A helical minibinder against a histidine kinase from Thermoproteaceae

The target is a histidine kinase from Thermoproteaceae, possibly a single domain of it, and the starting design is a minibinder of 73 residues. All structures here are modelled, and every verdict on binding is a prediction drawn from them rather than a measurement.

Target sequence: MKIGVIARRPPVTAPYNISIREAASIMAKKRIGLLVLVKEGRLFGVVSERDIIRAVAQGISPEEPASLIATRGVVTIEADEDVVKAAKLMREHGVRHLVVTKGGELYGVVSVRDIVNEVLQLKQAVEGGALDEIAPPAD

Starting design: SKEEAVEWALDLLEAIKEEGYEFENKEIALFVAIIFMIGKGFEPESKEDLREFWKENKDEIEKVYEEYKKRNQ

Predicted complex (target, then binder):
């Protein structure tokens, strides 16, 4: 399964120079854990919920630019790569999201939860087999 | 958590490989490993826990892998 199939599209983006408050507001309203920041139409960085929490803990003003707290060396994966590579990248880099690219251009975002949800949906589609002998998915 | 299950599944597959076994289809193997981590409620504390889990569940894991492979063509 190619990662581009399970990636969330379109990615939620914002200009790199919005405030931390604005970034947090977008993330809360859209119910997303990762906001993609763009500069001149290109990937600048990402802001995670963890970045917001860390900024608050450090006493950084929410009026400061989101670019101040963004991760600039963004972990990316091409849409035609497989889910195994995505899972390994997330573990290696200690991240819960990847930015998905297609031909080097911003395509989407994929999370650990997206992988789990896809696995659980496929488990349900394989009814009546050996998978029924394992406890049903739990919260 | 469910998020931790992906990391544990990767660790399980590494432990299986160290025991001299490797599934041909890595994607299906990962999906099956995730299902087992979630379904059994298994929370490994060491690599030895993963090896024991494999030994105890090898036949069931292999059965589920082959069934999943068959249905995904």
């Amino acid at each position: 399964m190619k990662i581009g199939v399970i990636a969330r599209r379109p990615p939620v983006t914002a200009p790199y120079n919005i405030s931390i408050r604005e970034a947090a507001s977008i993330m809360a309203k859209k119910r997303i854990g990762l906001l993609v920041l763009v500069k001149e139409g290109r990937l600048f960085g990402v802001v995670s919920e963890r970045d917001i929490i860390r900024a608050v803990a450090q006493g950084i003003s929410p009026e400061e630019p989101a670019s101040l707290i963004a991760t600039r060396g963004v972990v990316t994966i091409e849409a035609d790569e497989d889910v195994v590579k995505a899972a390994k990248l997330m573990r290696e880099h200690g991240v819960r999201h990847l930015v998905v690219t297609k031909g080097g251009e911003l395509y989407g975002v994929v999370s650990v939860r997206d992988i789990v949800n896809e696995v659980l949906q496929l488990k349900q589609a394989v009814e009546g087999g050996a998978l029924d002998e394992i406890a049903p998915p739990a919260d | 958590s469910k998020e931790e299950a992906v990391e544990w599944a990767l660790d399980l597959l590494e432990a299986i490989k160290e025991e001299g076994y490797e599934f041909e289809n890595k994607e299906i193997a990962l999906f099956v490993a995730i299902i087992f981590m979630i379904g059994k409620g298994f929370e490994p504390e060491s690599k030895e826990d993963l090896r024991e889990f494999w030994k105890e569940n090898k036949d069931e894991i292999e059965k589920v892998y082959e069934e999943y492979k068959k249905r995904n063509q």

Three binder helices meet a largely helical, nonpolar surface. On the first, Val6 touches the target's Val112 and Leu10 lies against its Ala87, Lys88 and Arg91. Binder Glu3 forms a salt bridge with target Arg113, as Asp11 and Glu14 do with target Arg91. The second helix sets Leu30, Phe31, Ile34 and Ile35 on a patch that includes the target's Val83, Val84, Val119 and Leu122. The third reaches the target's Val126 and the residues beyond it. Substitutions always refer to the binder, and each candidate is made from, and compared with, the best design so far.

(1) Leu10Tyr with Lys26Tyr is predicted to weaken binding greatly. Leu10 fits against the target's Ala87, Lys88 and Arg91, while Lys26 only grazes its Val84. The candidate cannot be placed reliably on the target. A rigid tyrosine ring may suit the leucine's site poorly, but either substitution could be responsible.

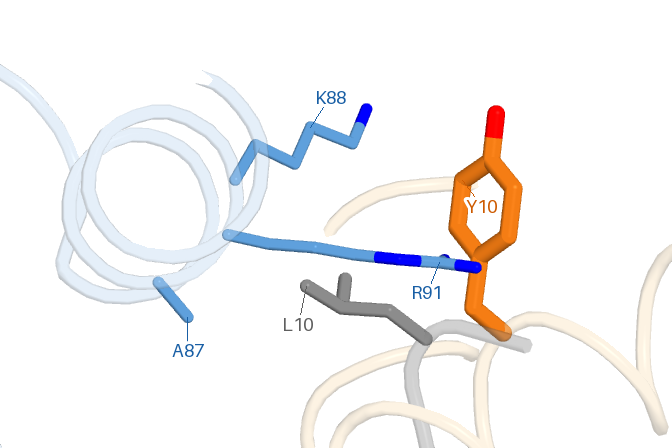
Leu10Tyr beside target Ala87, Lys88 and Arg91, with the old side chain in gray, the new one in orange and target residues in blue. The close-ups each come from a single predicted structure, whose polar contacts are dashed; only those that persist from model to model count as bonds in the text.

(2) Leu10Met alone is computed to be unfavorable, and the binding mode becomes uncertain. Methionine is also nonpolar, so the shape of leucine probably matters: its compact branch may fit beside target Ala87 better than a flexible, unbranched chain.

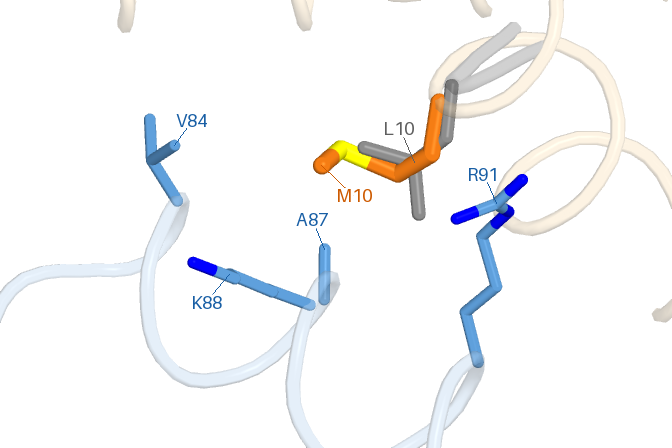
Leu10Met with target Val84, Ala87, Lys88 and Arg91.

(3) Leu30Glu with Phe31Ala is expected to reduce affinity sharply. Leu30 covers the target's Val84, and Phe31 its Val83, Val119 and Leu122. No dependable complex emerges, plausibly because the pair brings a charge to a nonpolar patch while removing a large ring from it.

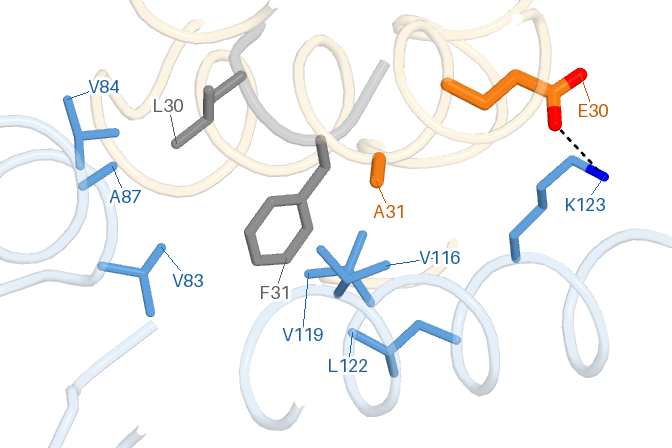
Leu30Glu and Phe31Ala near target Val83, Val84, Val119 and Leu122.

(4) With Phe36Trp, the modelled interaction gets weaker. Phe36 touches the target's Ile134, and the variant has no well-defined placement. This peripheral contact does little to explain the loss.

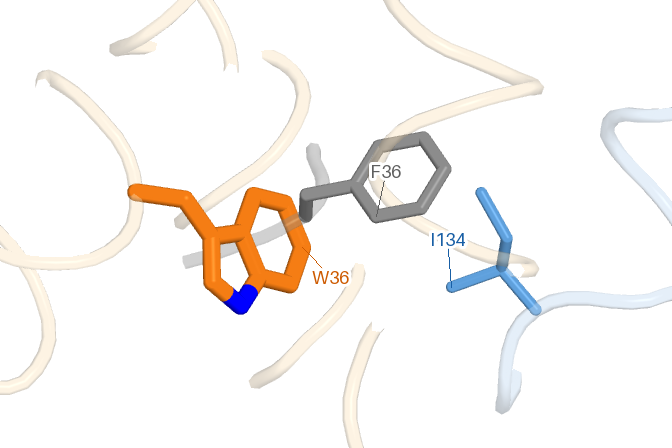
Phe36Trp near target Ile134, with the variant superimposed on the earlier pose.

(5) Glu27Leu with Glu67Thr is predicted to be strongly deleterious. Glu27 rests on the target's Met1 and Val83 and hydrogen-bonds to the Met1 backbone, whereas Glu67 has no consistent target partner. Leucine's side chain cannot form such a bond, which may contribute, although the complex is too uncertain to show it.

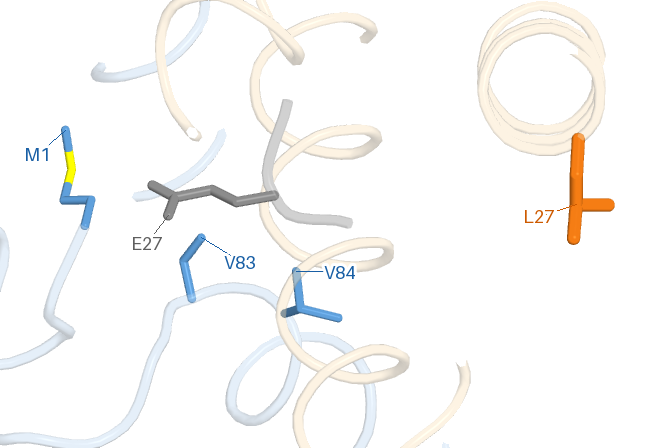
Glu27Leu near target Met1, Val83 and Val84, overlaid on the earlier pose.

(6) Ile35Val with Tyr68Ala is computed to be highly unfavorable. Ile35 contacts the target's Val119, Lys123 and Ile134, and Tyr68 brushes its Leu122 and Leu131. Both substitutions remove nonpolar bulk, which could loosen the interface or the binder's own fold, and the orientation on the target is left unresolved.

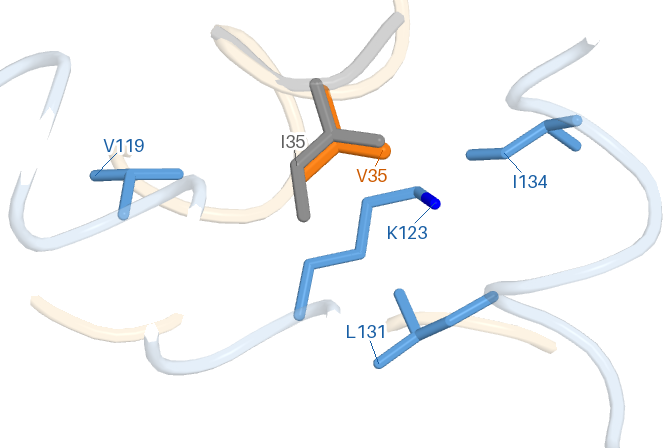
Ile35Val with target Val119, Lys123, Leu131 and Ile134.

(7) Glu27Arg with Ile35Val makes the modelled interaction much weaker, again without a credible arrangement. Arginine reverses the charge of the residue that bonds to the target's Met1 backbone, and valine shortens the side chain over its Val119. Neither is tested alone, so their shares are unknown.

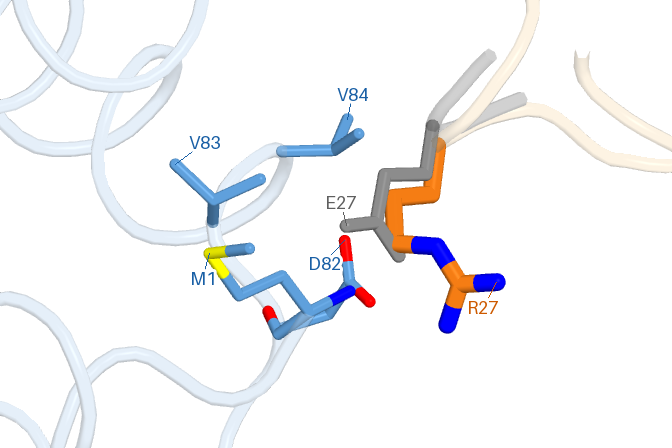
Glu27Arg with target Met1, Asp82, Val83 and Val84.

(8) Leu30Val is predicted to weaken binding markedly. The leucine reaches the target's Val84, but with valine the binder finds no settled position. Valine is shorter and less suited to a helix, so both reach and helical stability may suffer.

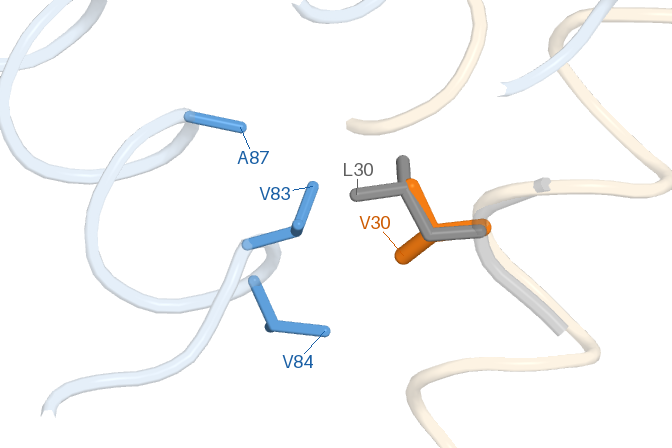
Leu30Val with target Val83, Val84 and Ala87.

(9) Glu14Trp with Lys26Trp is expected to reduce affinity greatly. Tryptophan cannot keep the salt bridge from Glu14 to the target's Arg91, and Lys26 has only marginal contact with its Val84. The lost charge pair is one possible cause, but there is no trustworthy structure in which to check.

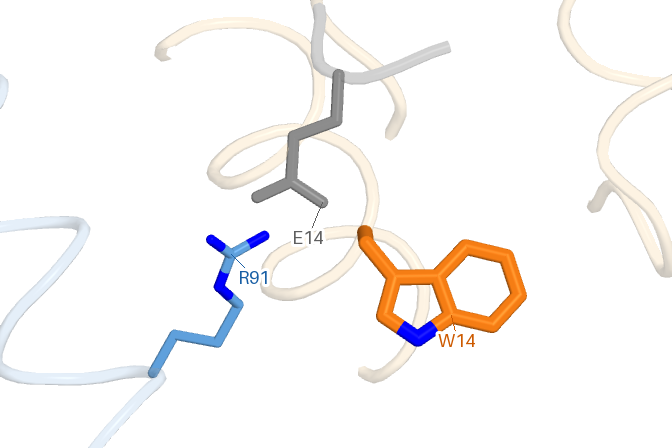
Glu14Trp near target Arg91, superimposed on the earlier pose.

(10) Arg71Phe is predicted to strengthen binding greatly. The arginine touches the target's Val126 and hydrogen-bonds to its Glu127 backbone. Phenylalanine gives up that bond and spreads over the target's Leu122, Ala125 and Val126. Binder Phe31, Glu67 and Tyr68 also gain contacts with target Glu118, Val126 and Lys123, respectively, while binder Val64 leaves target Leu131. Covering this nonpolar helical face appears to be worth more than the hydrogen bond. This candidate becomes the best design so far.

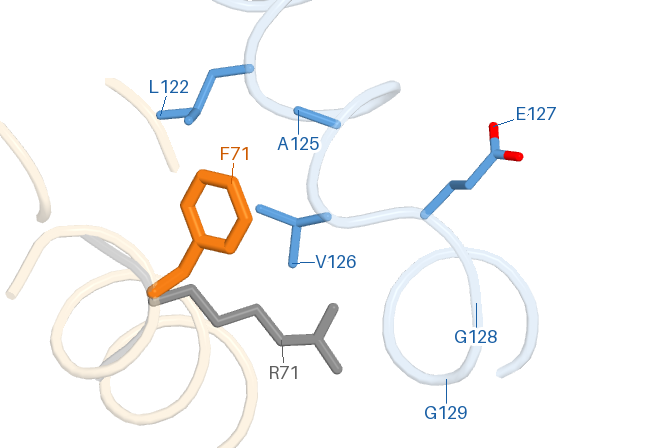
Arg71Phe with target Leu122, Ala125, Val126 and Glu127.

(11) Asp11Tyr is computed to be very unfavorable. Tyrosine still lies against the target's Arg91, but the salt bridge is gone, and binder Phe31 loses touch with target Glu118. Mere contact with the arginine seems a poor replacement for an opposite charge.

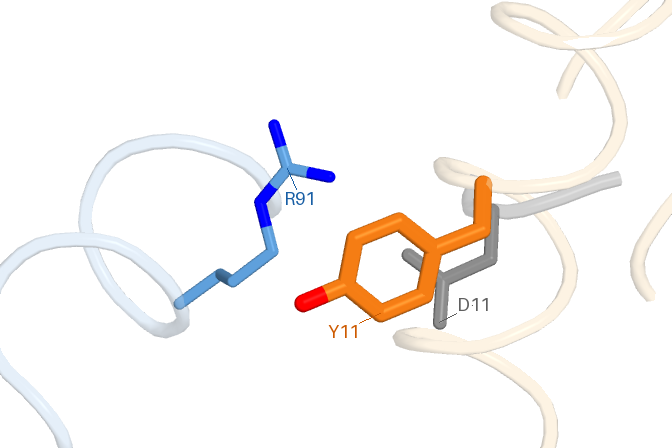
Asp11Tyr with target Arg91.

(12) With Phe36Asn and Phe71Asn, the modelled interaction gets far weaker and its geometry becomes doubtful. Phe36 no longer has a lasting target contact, whereas Phe71 covers the target's Leu122, Ala125 and Val126. A small polar amide probably serves that face badly, though losing Phe36 could also disturb the binder itself.

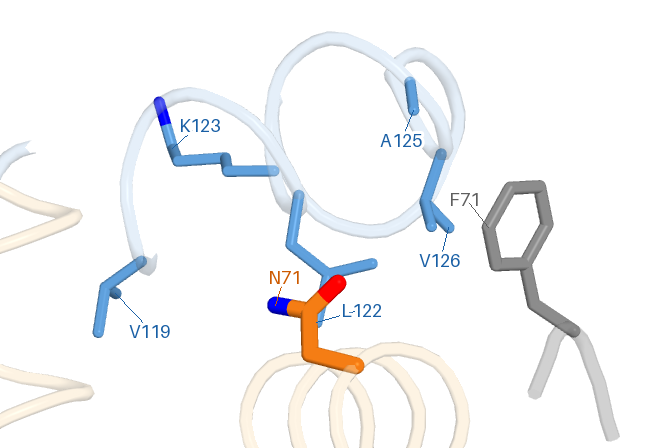
Phe71Asn near target Leu122, Ala125 and Val126, overlaid on the earlier pose.

(13) Val6Ala with Ile34Leu is predicted to be severely deleterious. Val6 meets the target's Val112, and Ile34 its Val119. Both replacements remain nonpolar, yet no convincing complex forms. Shortening one side chain and moving the branch of the other may spoil a close fit.

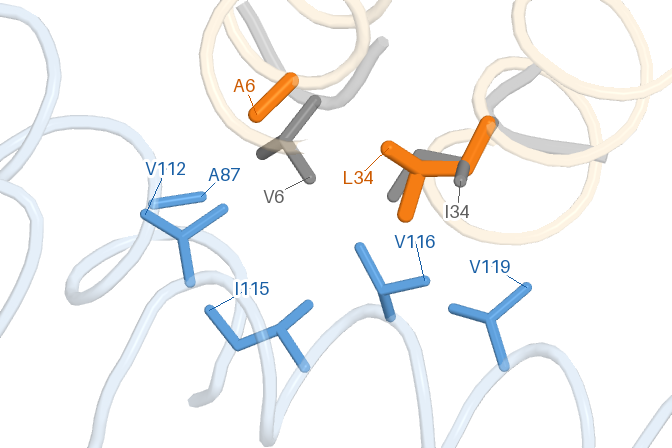
Val6Ala and Ile34Leu near target Val112, Ile115, Val116 and Val119, superimposed on the earlier pose.

(14) Lys63Ala with Glu67Phe is expected to reduce affinity substantially. Lys63 now makes no persistent target contact, and Glu67 leans on the target's Val126. A ring might seem suited to that valine, but the candidate's placement is unreliable and the contacts leave the loss unexplained.

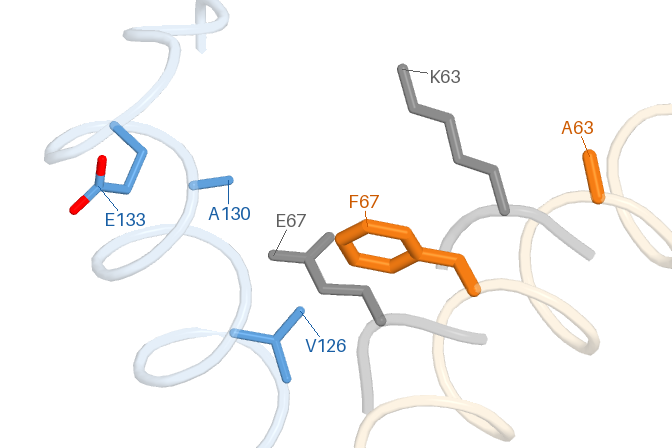
Lys63Ala and Glu67Phe with target Val126, Ala130 and Glu133.

(15) Phe31Met with Ile34Leu is predicted to weaken binding considerably. Phe31 spans the target's Val83, Glu118, Val119 and Leu122, and Ile34 shares Val119 with it. The binding mode is again indeterminate. Methionine may not replace the broad ring, but Ile34Leu also appears in candidate 13 and could account for the loss.

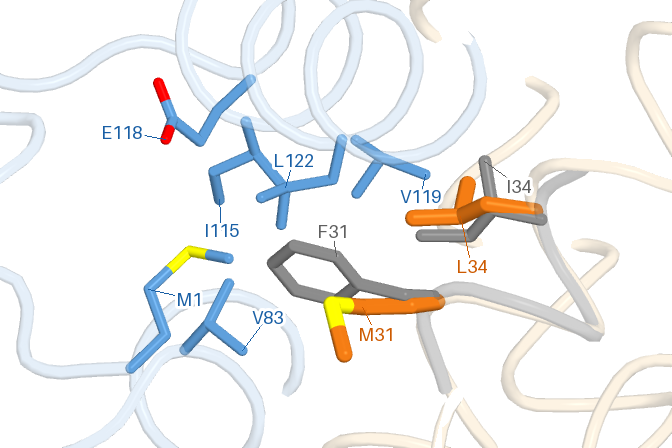
Phe31Met and Ile34Leu with target Val83, Glu118, Val119 and Leu122.

(16) Glu14Asp with Leu30Phe is expected to enhance affinity. Aspartate preserves the salt bridge with the target's Arg91. Where leucine contacts only the target's Val84, phenylalanine also reaches its Val83, Ala87 and Ile115. Fuller coverage of this patch is a plausible explanation and agrees with the loss on shortening to valine, although neither substitution is isolated. Both are carried forward, along with Phe71.

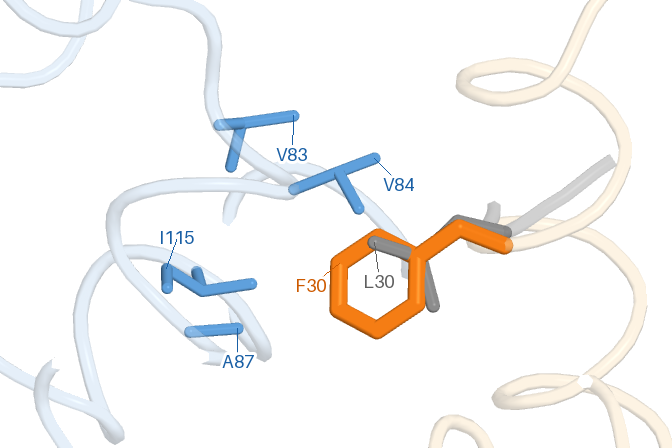
Leu30Phe with target Val83, Val84, Ala87 and Ile115.

(17) Leu10Phe with Ile38Ala is computed to be strongly unfavorable. Phe10 keeps the leucine's target partners, Ala87, Lys88 and Arg91, and residue 38 still only skims the target's Val116 and Leu120. However, binder Asp14 loses its salt bridge, and Phe30 withdraws from target Val83 and Ile115. New contacts from binder Glu27, Ile34 and Tyr68 apparently do not compensate. The pair seems to shift the binder's seating.

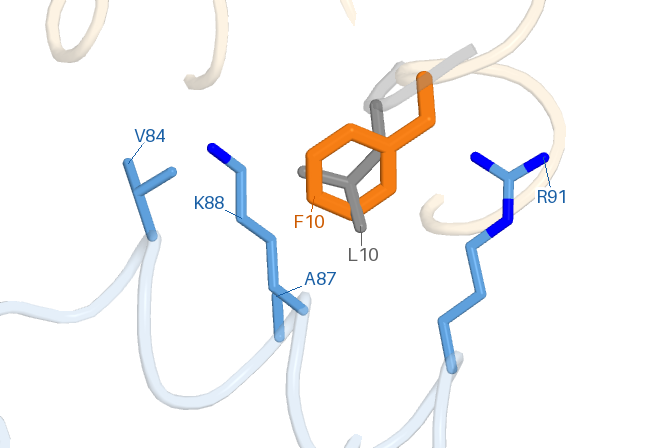
Leu10Phe with target Val84, Ala87, Lys88 and Arg91.

(18) With Glu3Asn and Glu7Met, the modelled interaction gets stronger. Asn3 stays against the target's Val112 but forfeits the salt bridge with its Arg113. Met7 keeps the glutamate's contact with target Arg91 and adds target Met90, while binder Phe30 loses target Val83. The new nonpolar contact may outweigh these losses, though the two substitutions cannot be credited separately. Both enter the best design so far.

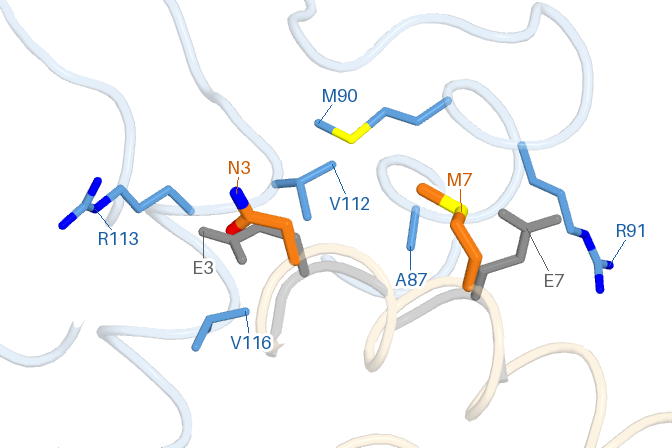
Glu3Asn and Glu7Met with target Met90, Arg91, Val112 and Arg113.

(19) Val6Glu with Phe30Trp is predicted to be highly deleterious, and no reliable complex is obtained. Glutamate brings a charge to where Val6 meets the target's Val112. Tryptophan may be too large for the space Phe30 occupies among the target's Val84, Ala87 and Ile115. Either could cause the loss.

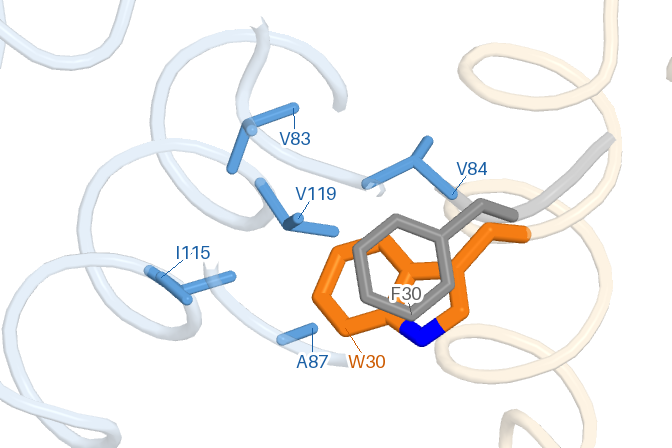
Phe30Trp near target Val84, Ala87 and Ile115, overlaid on the earlier pose.

The best design overall is candidate 18, which carries Glu3Asn, Glu7Met, Glu14Asp, Leu30Phe and Arg71Phe. It is predicted to bind much more strongly than the starting design, and its interface is modelled with confidence.

Final design: SKNEAVMWALDLLDAIKEEGYEFENKEIAFFVAIIFMIGKGFEPESKEDLREFWKENKDEIEKVYEEYKKFNQ

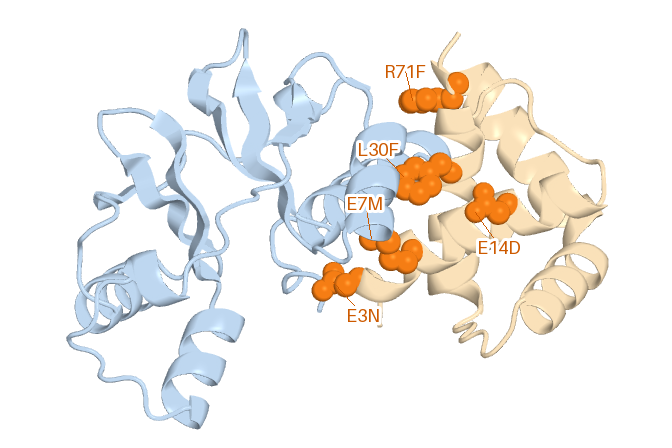
The final complex, with the target in pale blue, the binder in pale orange and the side chains that differ from the start as orange spheres.

Against this target, the predictions favor a closely fitted nonpolar surface with acidic partners for the target's Arg91. The clearest preference is for phenylalanine at binder position 71, over the target's Leu122, Ala125 and Val126. In the middle, the favored design sets Phe30 on target Val84, Ala87 and Ile115, with Phe31, Ile34 and Ile35 around target Val119. On the first helix it has leucine at 10, valine at 6 and methionine at 7, the last reaching target Met90. Acids at binder positions 11 and 14 pair with target Arg91, and Glu27 bonds to the target's Met1 backbone, whereas the salt bridge to target Arg113 appears dispensable.

The predictions argue most directly against methionine at binder position 10, tyrosine at 11, valine at 30 and tryptophan at 36. Paired substitutions also suggest avoiding charges on the nonpolar patch, trimming the side chains that cover it, and placing rings at 10 or tryptophan at 30. Hydrophobicity alone is not enough, since even conservative exchanges can be computed to be unfavorable.